# An antibody Fv against leucine-rich repeat-containing protein 8c

The starting design is an antibody Fv lying across helices and loops of leucine-rich repeat-containing protein 8c from Amniota, possibly just one domain of it.

Target: MAFSHNKIEVLPSHLFLCNKIRYLDLSYNDIRFIPPEIGVLQSLQYFSITCNKVESLPDELYFCKKLKTLKIGKNSLSVLSPKIGNLLFLSYLDVKGNHFEILPPELGDCRALKRAGLVVEDALFETLPSDVREQMKAE

Starting design: VH: QVQLVQSGAEVKKPGSSVKVSCKASGYILALTANHWVRQAPGQGLEWIGYILAALGVIEYNQKFKDKATITADESTNTAYMELSSLRSEDTAVYYCARLAYYSEYWGQGTLVTVSS VL: DIQMTQSPSTLSASVGDRVTITCSASSSIYSVHWYQQKPGKAPKLLIYTTKRLQSGVPARFSGSGSGTEFTLTISSLQPDDFATYYCHQNNYLPYTFGQGTKVEVK

Numbering is sequential along each chain. Antibody residues carry HC or LC, for heavy or light chain, and unlabelled residues are the target's. The HC loops cover Phe33, Pro36, Glu37, Val40 and Phe63. The LC rests on Val79, Pro82, Ile102 and Pro104, with hydrogen bonds to partners including Asp59 and Glu106.

All structures, and all verdicts on whether binding rises, falls or holds, come from computation rather than measurement. Each mutant is compared with the parent, the best design so far.

1. LC Tyr30→Leu is predicted to impair binding severely. The tyrosine in CDR-L1 lies against Pro82, Ile102 and Pro104, whereas the mutant has no reliable placement on the target. Leucine is hydrophobic too, so this patch probably needs the reach and flat face of an aromatic ring.

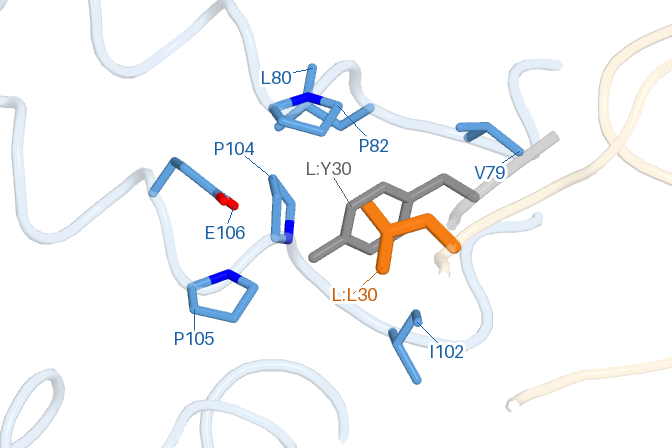
LC Tyr30→Leu near Pro82, Ile102 and Pro104, with the old side chain gray, the new one orange and target residues blue. Only one of the repeated predictions is pictured each time, with dashes for its possible hydrogen bonds; the text follows the consensus of the predictions, so the two can differ.

2. HC Leu31→Lys, HC Arg98→Glu and LC Arg52→Ser together are far inferior by the score. In the parent, these positions respectively contact Glu37 and Val40, form a salt bridge with Glu37, and engage Glu55 and the Ser76 backbone. The mutant cannot be placed confidently. Burying a lysine or facing Glu37 with another acid could be costly, but neither is tested alone.

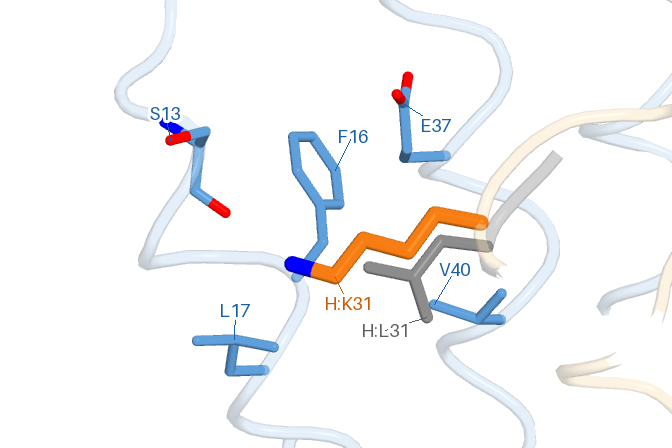
HC Leu31→Lys near Leu17, Glu37 and Val40, with the mutant laid onto the parent's pose.

3. HC Leu31→Ile is predicted to impair binding sharply. Leucine in CDR-H1 fits against Glu37 and Val40, yet its isomer leaves the pose uncertain. Isoleucine branches closer to the backbone, which suggests that shape matters here as well as hydrophobicity.

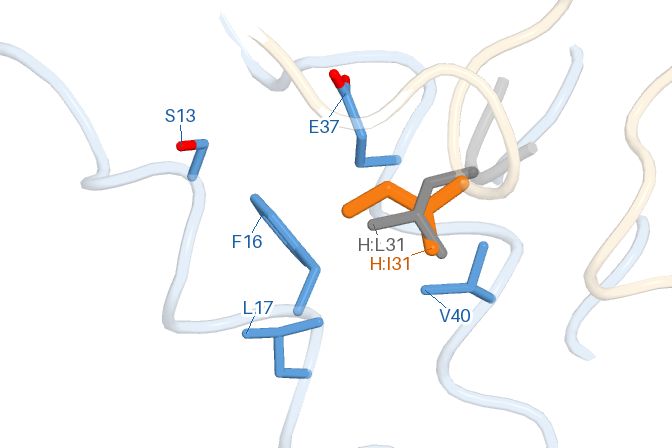
HC Leu31→Ile beside Leu17, Glu37 and Val40.

4. HC Tyr102→Pro is predicted to improve binding and becomes the parent. Proline keeps the contact with Phe33 but gives up a hydrogen bond to the Ile34 backbone, while LC Tyr48 and LC Thr49 lose hold of Ser56. These losses do not explain a gain, though proline may stiffen CDR-H3 in a useful shape.

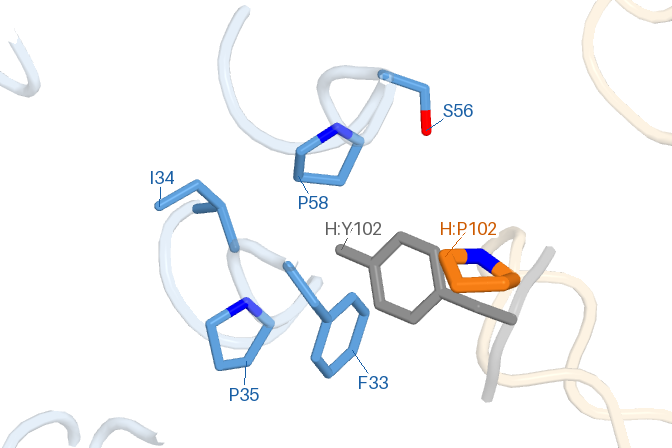
HC Tyr102→Pro near Phe33, Ile34 and Ser56.

5. HC Leu52→Phe is superior by the score and is carried forward. Leucine in CDR-H2 reaches only Phe63, while the ring also covers Gly39, Val40 and Glu60, plausibly filling space left open by the glycine. Elsewhere, HC Thr32 gains a hydrogen bond to Glu60, HC Arg98 meets Pro36, and LC Asn91 meets Pro82.

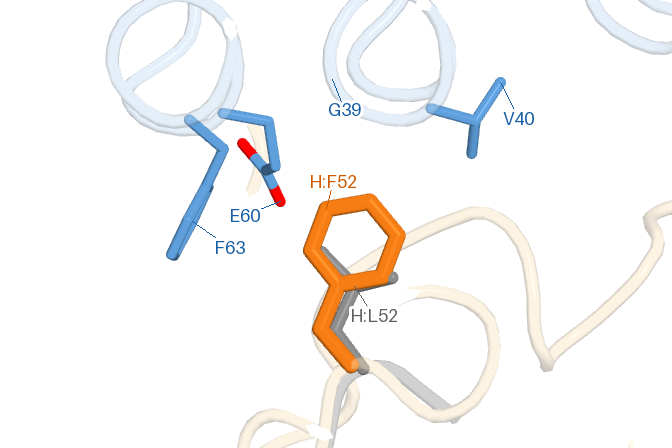
HC Leu52→Phe among Gly39, Val40, Glu60 and Phe63.

6. Combining HC Phe52→Trp, HC Arg98→Ile and LC Tyr95→Phe is predicted to impair binding greatly. Tryptophan keeps the same partners, but HC Ile98 loses Pro36 and the Glu37 salt bridge, and LC Phe95 leaves Lys83. Although LC Tyr30 gains a hydrogen bond to Asp59, HC Thr32 loses Pro36 and Glu60, and HC Tyr50 loses Phe63. The larger ring may crowd its neighbours, but no single swap can be blamed.

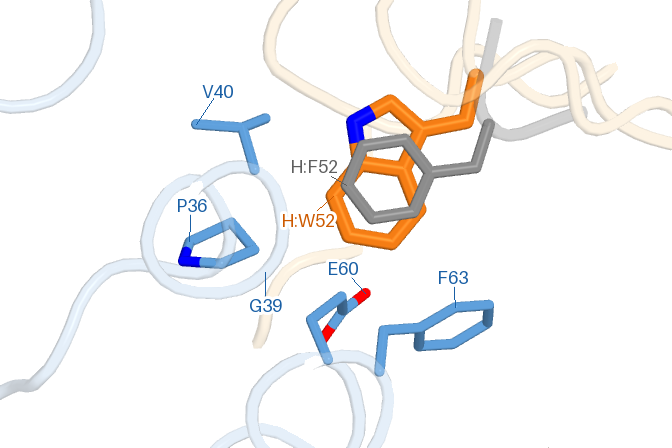
HC Phe52→Trp near Gly39, Val40, Glu60 and Phe63.

7. With HC Tyr27→Lys, LC Asn90→Ser and LC Tyr95→Phe, the mutant is much inferior by the score. In the parent, HC Tyr27 only grazes Glu37, while in CDR-L3, LC Asn90 hydrogen-bonds to Asp59 and, through backbone, to Lys83, and LC Tyr95 leans on Lys83. No dependable pose remains. Serine may be too short to reach Asp59, though the effects cannot be separated.

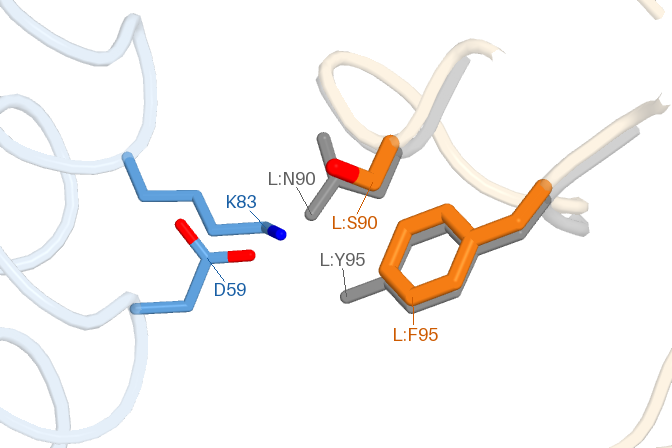
LC Asn90→Ser and LC Tyr95→Phe beside Asp59 and Lys83.

8. LC Ser31→Asp leaves predicted binding about unchanged, so the parent stays. Both small side chains touch Val79. The added charge finds no partner and apparently costs little.

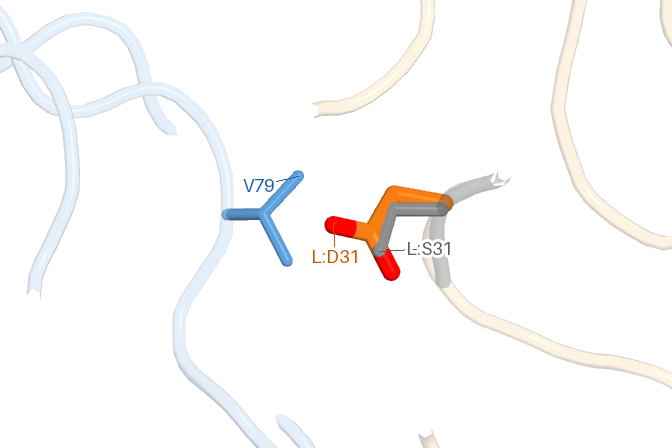
LC Ser31→Asp next to Val79.

9. HC Ala33→Ile, HC Leu55→Ile and LC Tyr30→Phe are jointly predicted to improve binding, and all pass into the parent. HC Ile33 keeps its backbone hydrogen bond to Glu60 and adds packing against Glu60 and Phe63. HC Ile55 still meets Gln42 and Phe63, and LC Phe30 covers the same patch without the hydroxyl. HC Thr32 trades its Glu60 bond for contact with Glu37, and HC Arg98 leaves Pro36. The added packing is a plausible, unproven source of the gain.

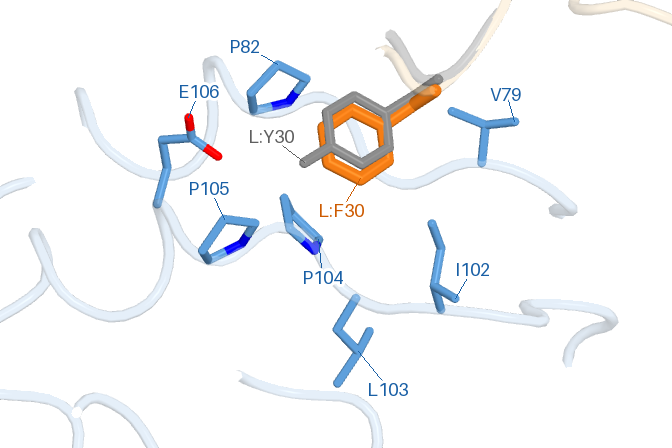
LC Tyr30→Phe against Pro82, Ile102 and Pro104.

10. HC Ala100→Phe is level with the parent by the score and is not kept. Alanine touches Pro36, but the ring finds no lasting contact. The salt bridge from HC Arg98 to Glu37 and the backbone hydrogen bond from HC Tyr101 to Ser56 also disappear, suggesting that neither is indispensable.

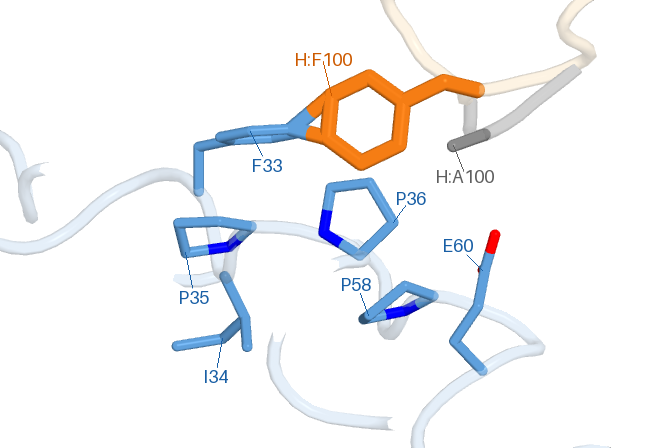
HC Ala100→Phe near Phe33, Pro36 and Glu60.

11. Together, HC Ala100→Leu, HC Tyr101→Pro and LC Phe30→Val are predicted to impair binding heavily. HC Leu100 shifts from Pro36 to Pro35 and Glu37, HC Pro101 loses the Ser56 bond, and the HC Arg98 salt bridge breaks. LC Val30 leaves Pro82, Ile102 and Pro104 for distant Arg32 and Glu55. This fits the need for a ring inferred from mutant 1, although the other swaps may contribute.

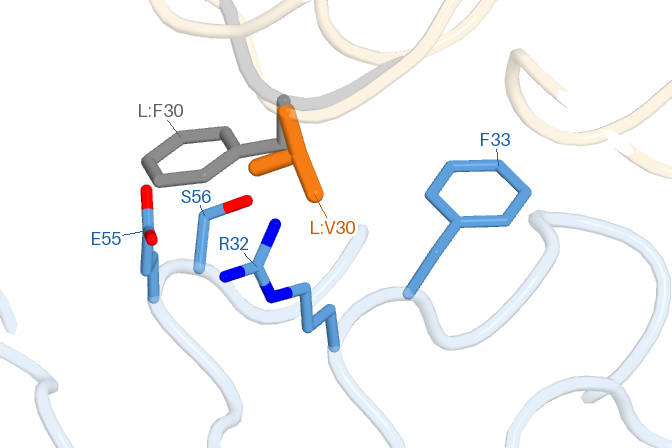
LC Phe30→Val near Arg32 and Glu55, with the parent laid onto the mutant's pose.

12. For LC Arg52→Ser, predicted binding is essentially the same, and the parent stands. Arginine in CDR-L2 lies on Glu55 and hydrogen-bonds to the Ser76 backbone, while serine holds neither. These contacts seem expendable, which points to the HC swaps as the likelier trouble in mutant 2.

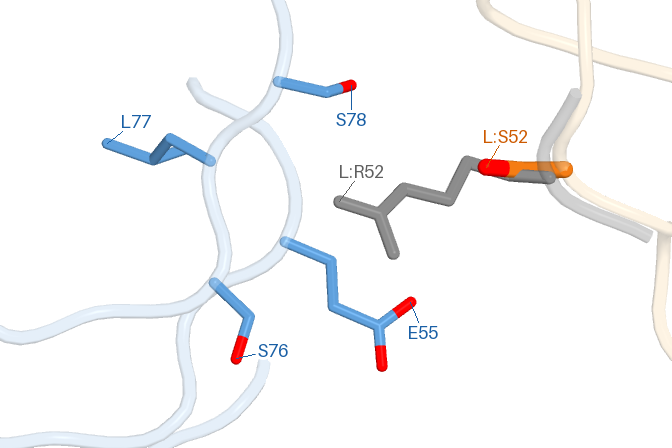
LC Arg52→Ser near Glu55 and Ser76.

13. HC Leu31→Asp, LC Tyr48→Val and LC Tyr92→Gln give a mutant far inferior by the score. The Fv adopts a different pose, with HC Asp31 just brushing Asn19 and Val40. Framework residue LC Val48 lacks the tyrosine's hydrogen bond to Glu55, and LC Gln92 loses Pro82 and Glu106. An acid probably suits the site beside Glu37 poorly, but losing either tyrosine could also matter.

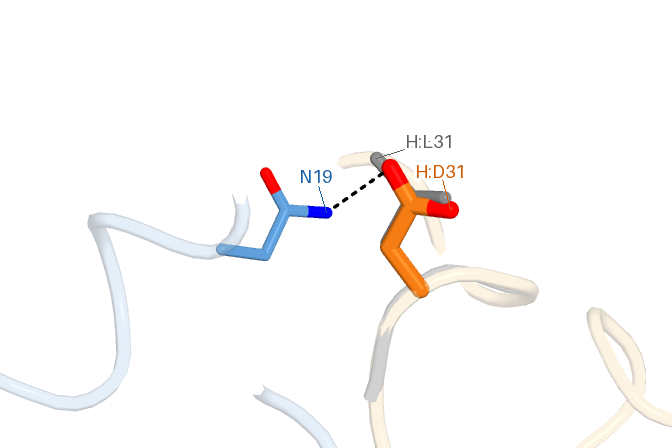
HC Leu31→Asp near Asn19, with the parent laid onto the mutant's pose.

14. The set HC Thr32→Ser, HC Tyr50→Trp and LC Asn90→Trp is predicted to impair binding. HC Ser32 keeps Pro36 but loses Glu37, and HC Trp50 stays on Phe63 while HC Ile33 slips off it. LC Trp90 preserves the bonds to Asp59 and Lys83 and adds packing on Asp59, and HC Arg98 regains Pro36. Extra bulk may disturb the fit around Phe63, but the contacts give no clear cause.

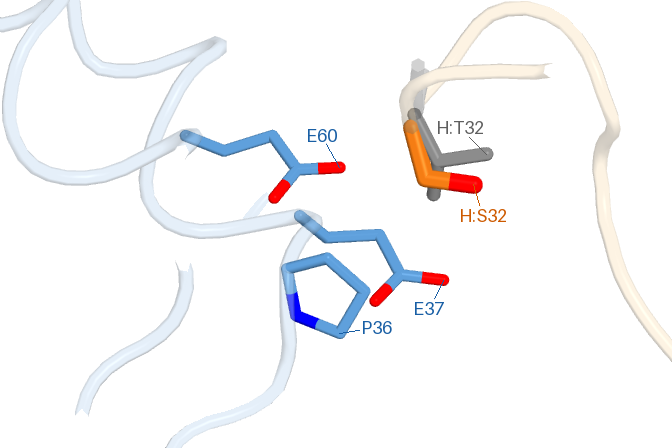
HC Thr32→Ser beside Pro36, Glu37 and Glu60.

15. HC Ile33→Thr, HC Arg98→His and HC Tyr101→Glu roughly tie with the parent by the score and are set aside. HC Thr33 still packs against Glu60 and Phe63, and both it and HC Thr32 hydrogen-bond to Glu60. HC His98 gives up the salt bridge and HC Glu101 the Ser56 bond, while HC Thr32 leaves Glu37 and HC Val57 leaves Phe63. The bonding to Glu60 may offset these losses.

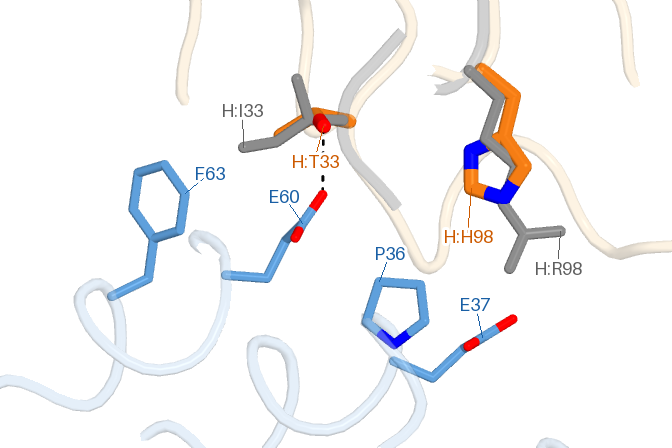
HC Ile33→Thr and HC Arg98→His near Pro36, Glu37, Glu60 and Phe63.

16. HC Ile55→Leu makes no appreciable difference to predicted binding, so isoleucine remains. Both isomers contact Gln42 and Phe63. Since this reverses one swap from mutant 9, that gain probably comes from HC Ile33, LC Phe30 or both.

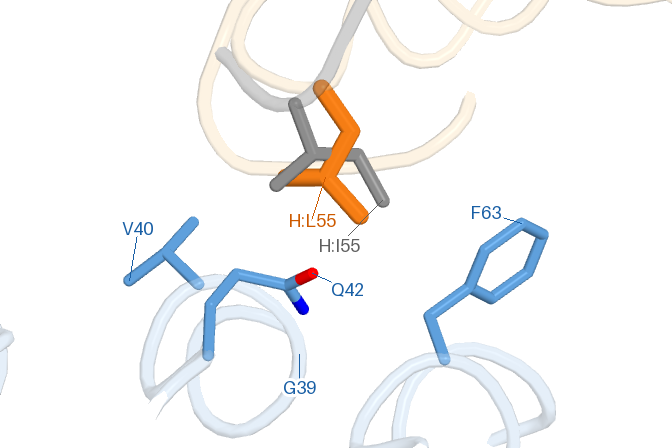
HC Ile55→Leu against Gln42 and Phe63.

The best design overall is mutant 9, which carries HC Ala33→Ile, HC Leu52→Phe, HC Leu55→Ile, HC Tyr102→Pro and LC Tyr30→Phe. It is far superior to the start by the score, and its interface is modelled with confidence.

Final design: VH: QVQLVQSGAEVKKPGSSVKVSCKASGYILALTINHWVRQAPGQGLEWIGYIFAAIGVIEYNQKFKDKATITADESTNTAYMELSSLRSEDTAVYYCARLAYPSEYWGQGTLVTVSS VL: DIQMTQSPSTLSASVGDRVTITCSASSSIFSVHWYQQKPGKAPKLLIYTTKRLQSGVPARFSGSGSGTEFTLTISSLQPDDFATYYCHQNNYLPYTFGQGTKVEVK

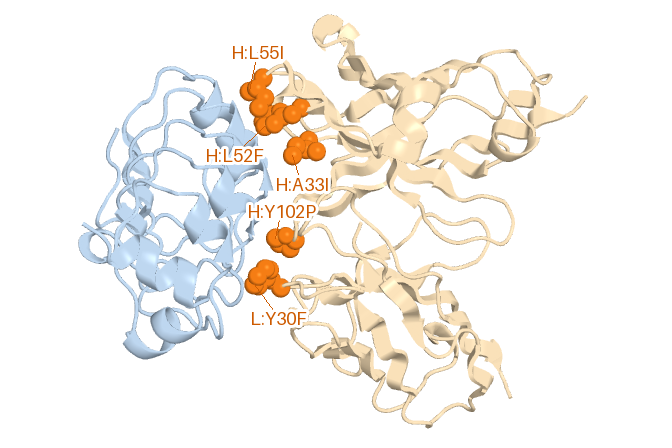
The final complex, with the target pale blue, the Fv pale orange and side chains that differ from the start as orange spheres.

The predictions favor a binder that covers two largely hydrophobic patches. On Pro82, Ile102 and Pro104, they favor an aromatic ring at LC 30, either phenylalanine or tyrosine. Around Val40 and Phe63, they favor leucine at HC 31, phenylalanine at HC 52, and isoleucine or perhaps threonine at HC 33, with proline at HC 102 against nearby Phe33. LC Asn90, LC Tyr92 and LC Tyr95 are prudent to keep for Asp59, Glu106 and Lys83, although they are changed only in combinations.

LC 31, LC 52 and HC 55 tolerate the swaps tried, and the Glu37 salt bridge appears optional. The predictions argue against aliphatic side chains at LC 30, against isoleucine at HC 31 and, less certainly, against a charge at HC 31 or tryptophan crowding Phe63.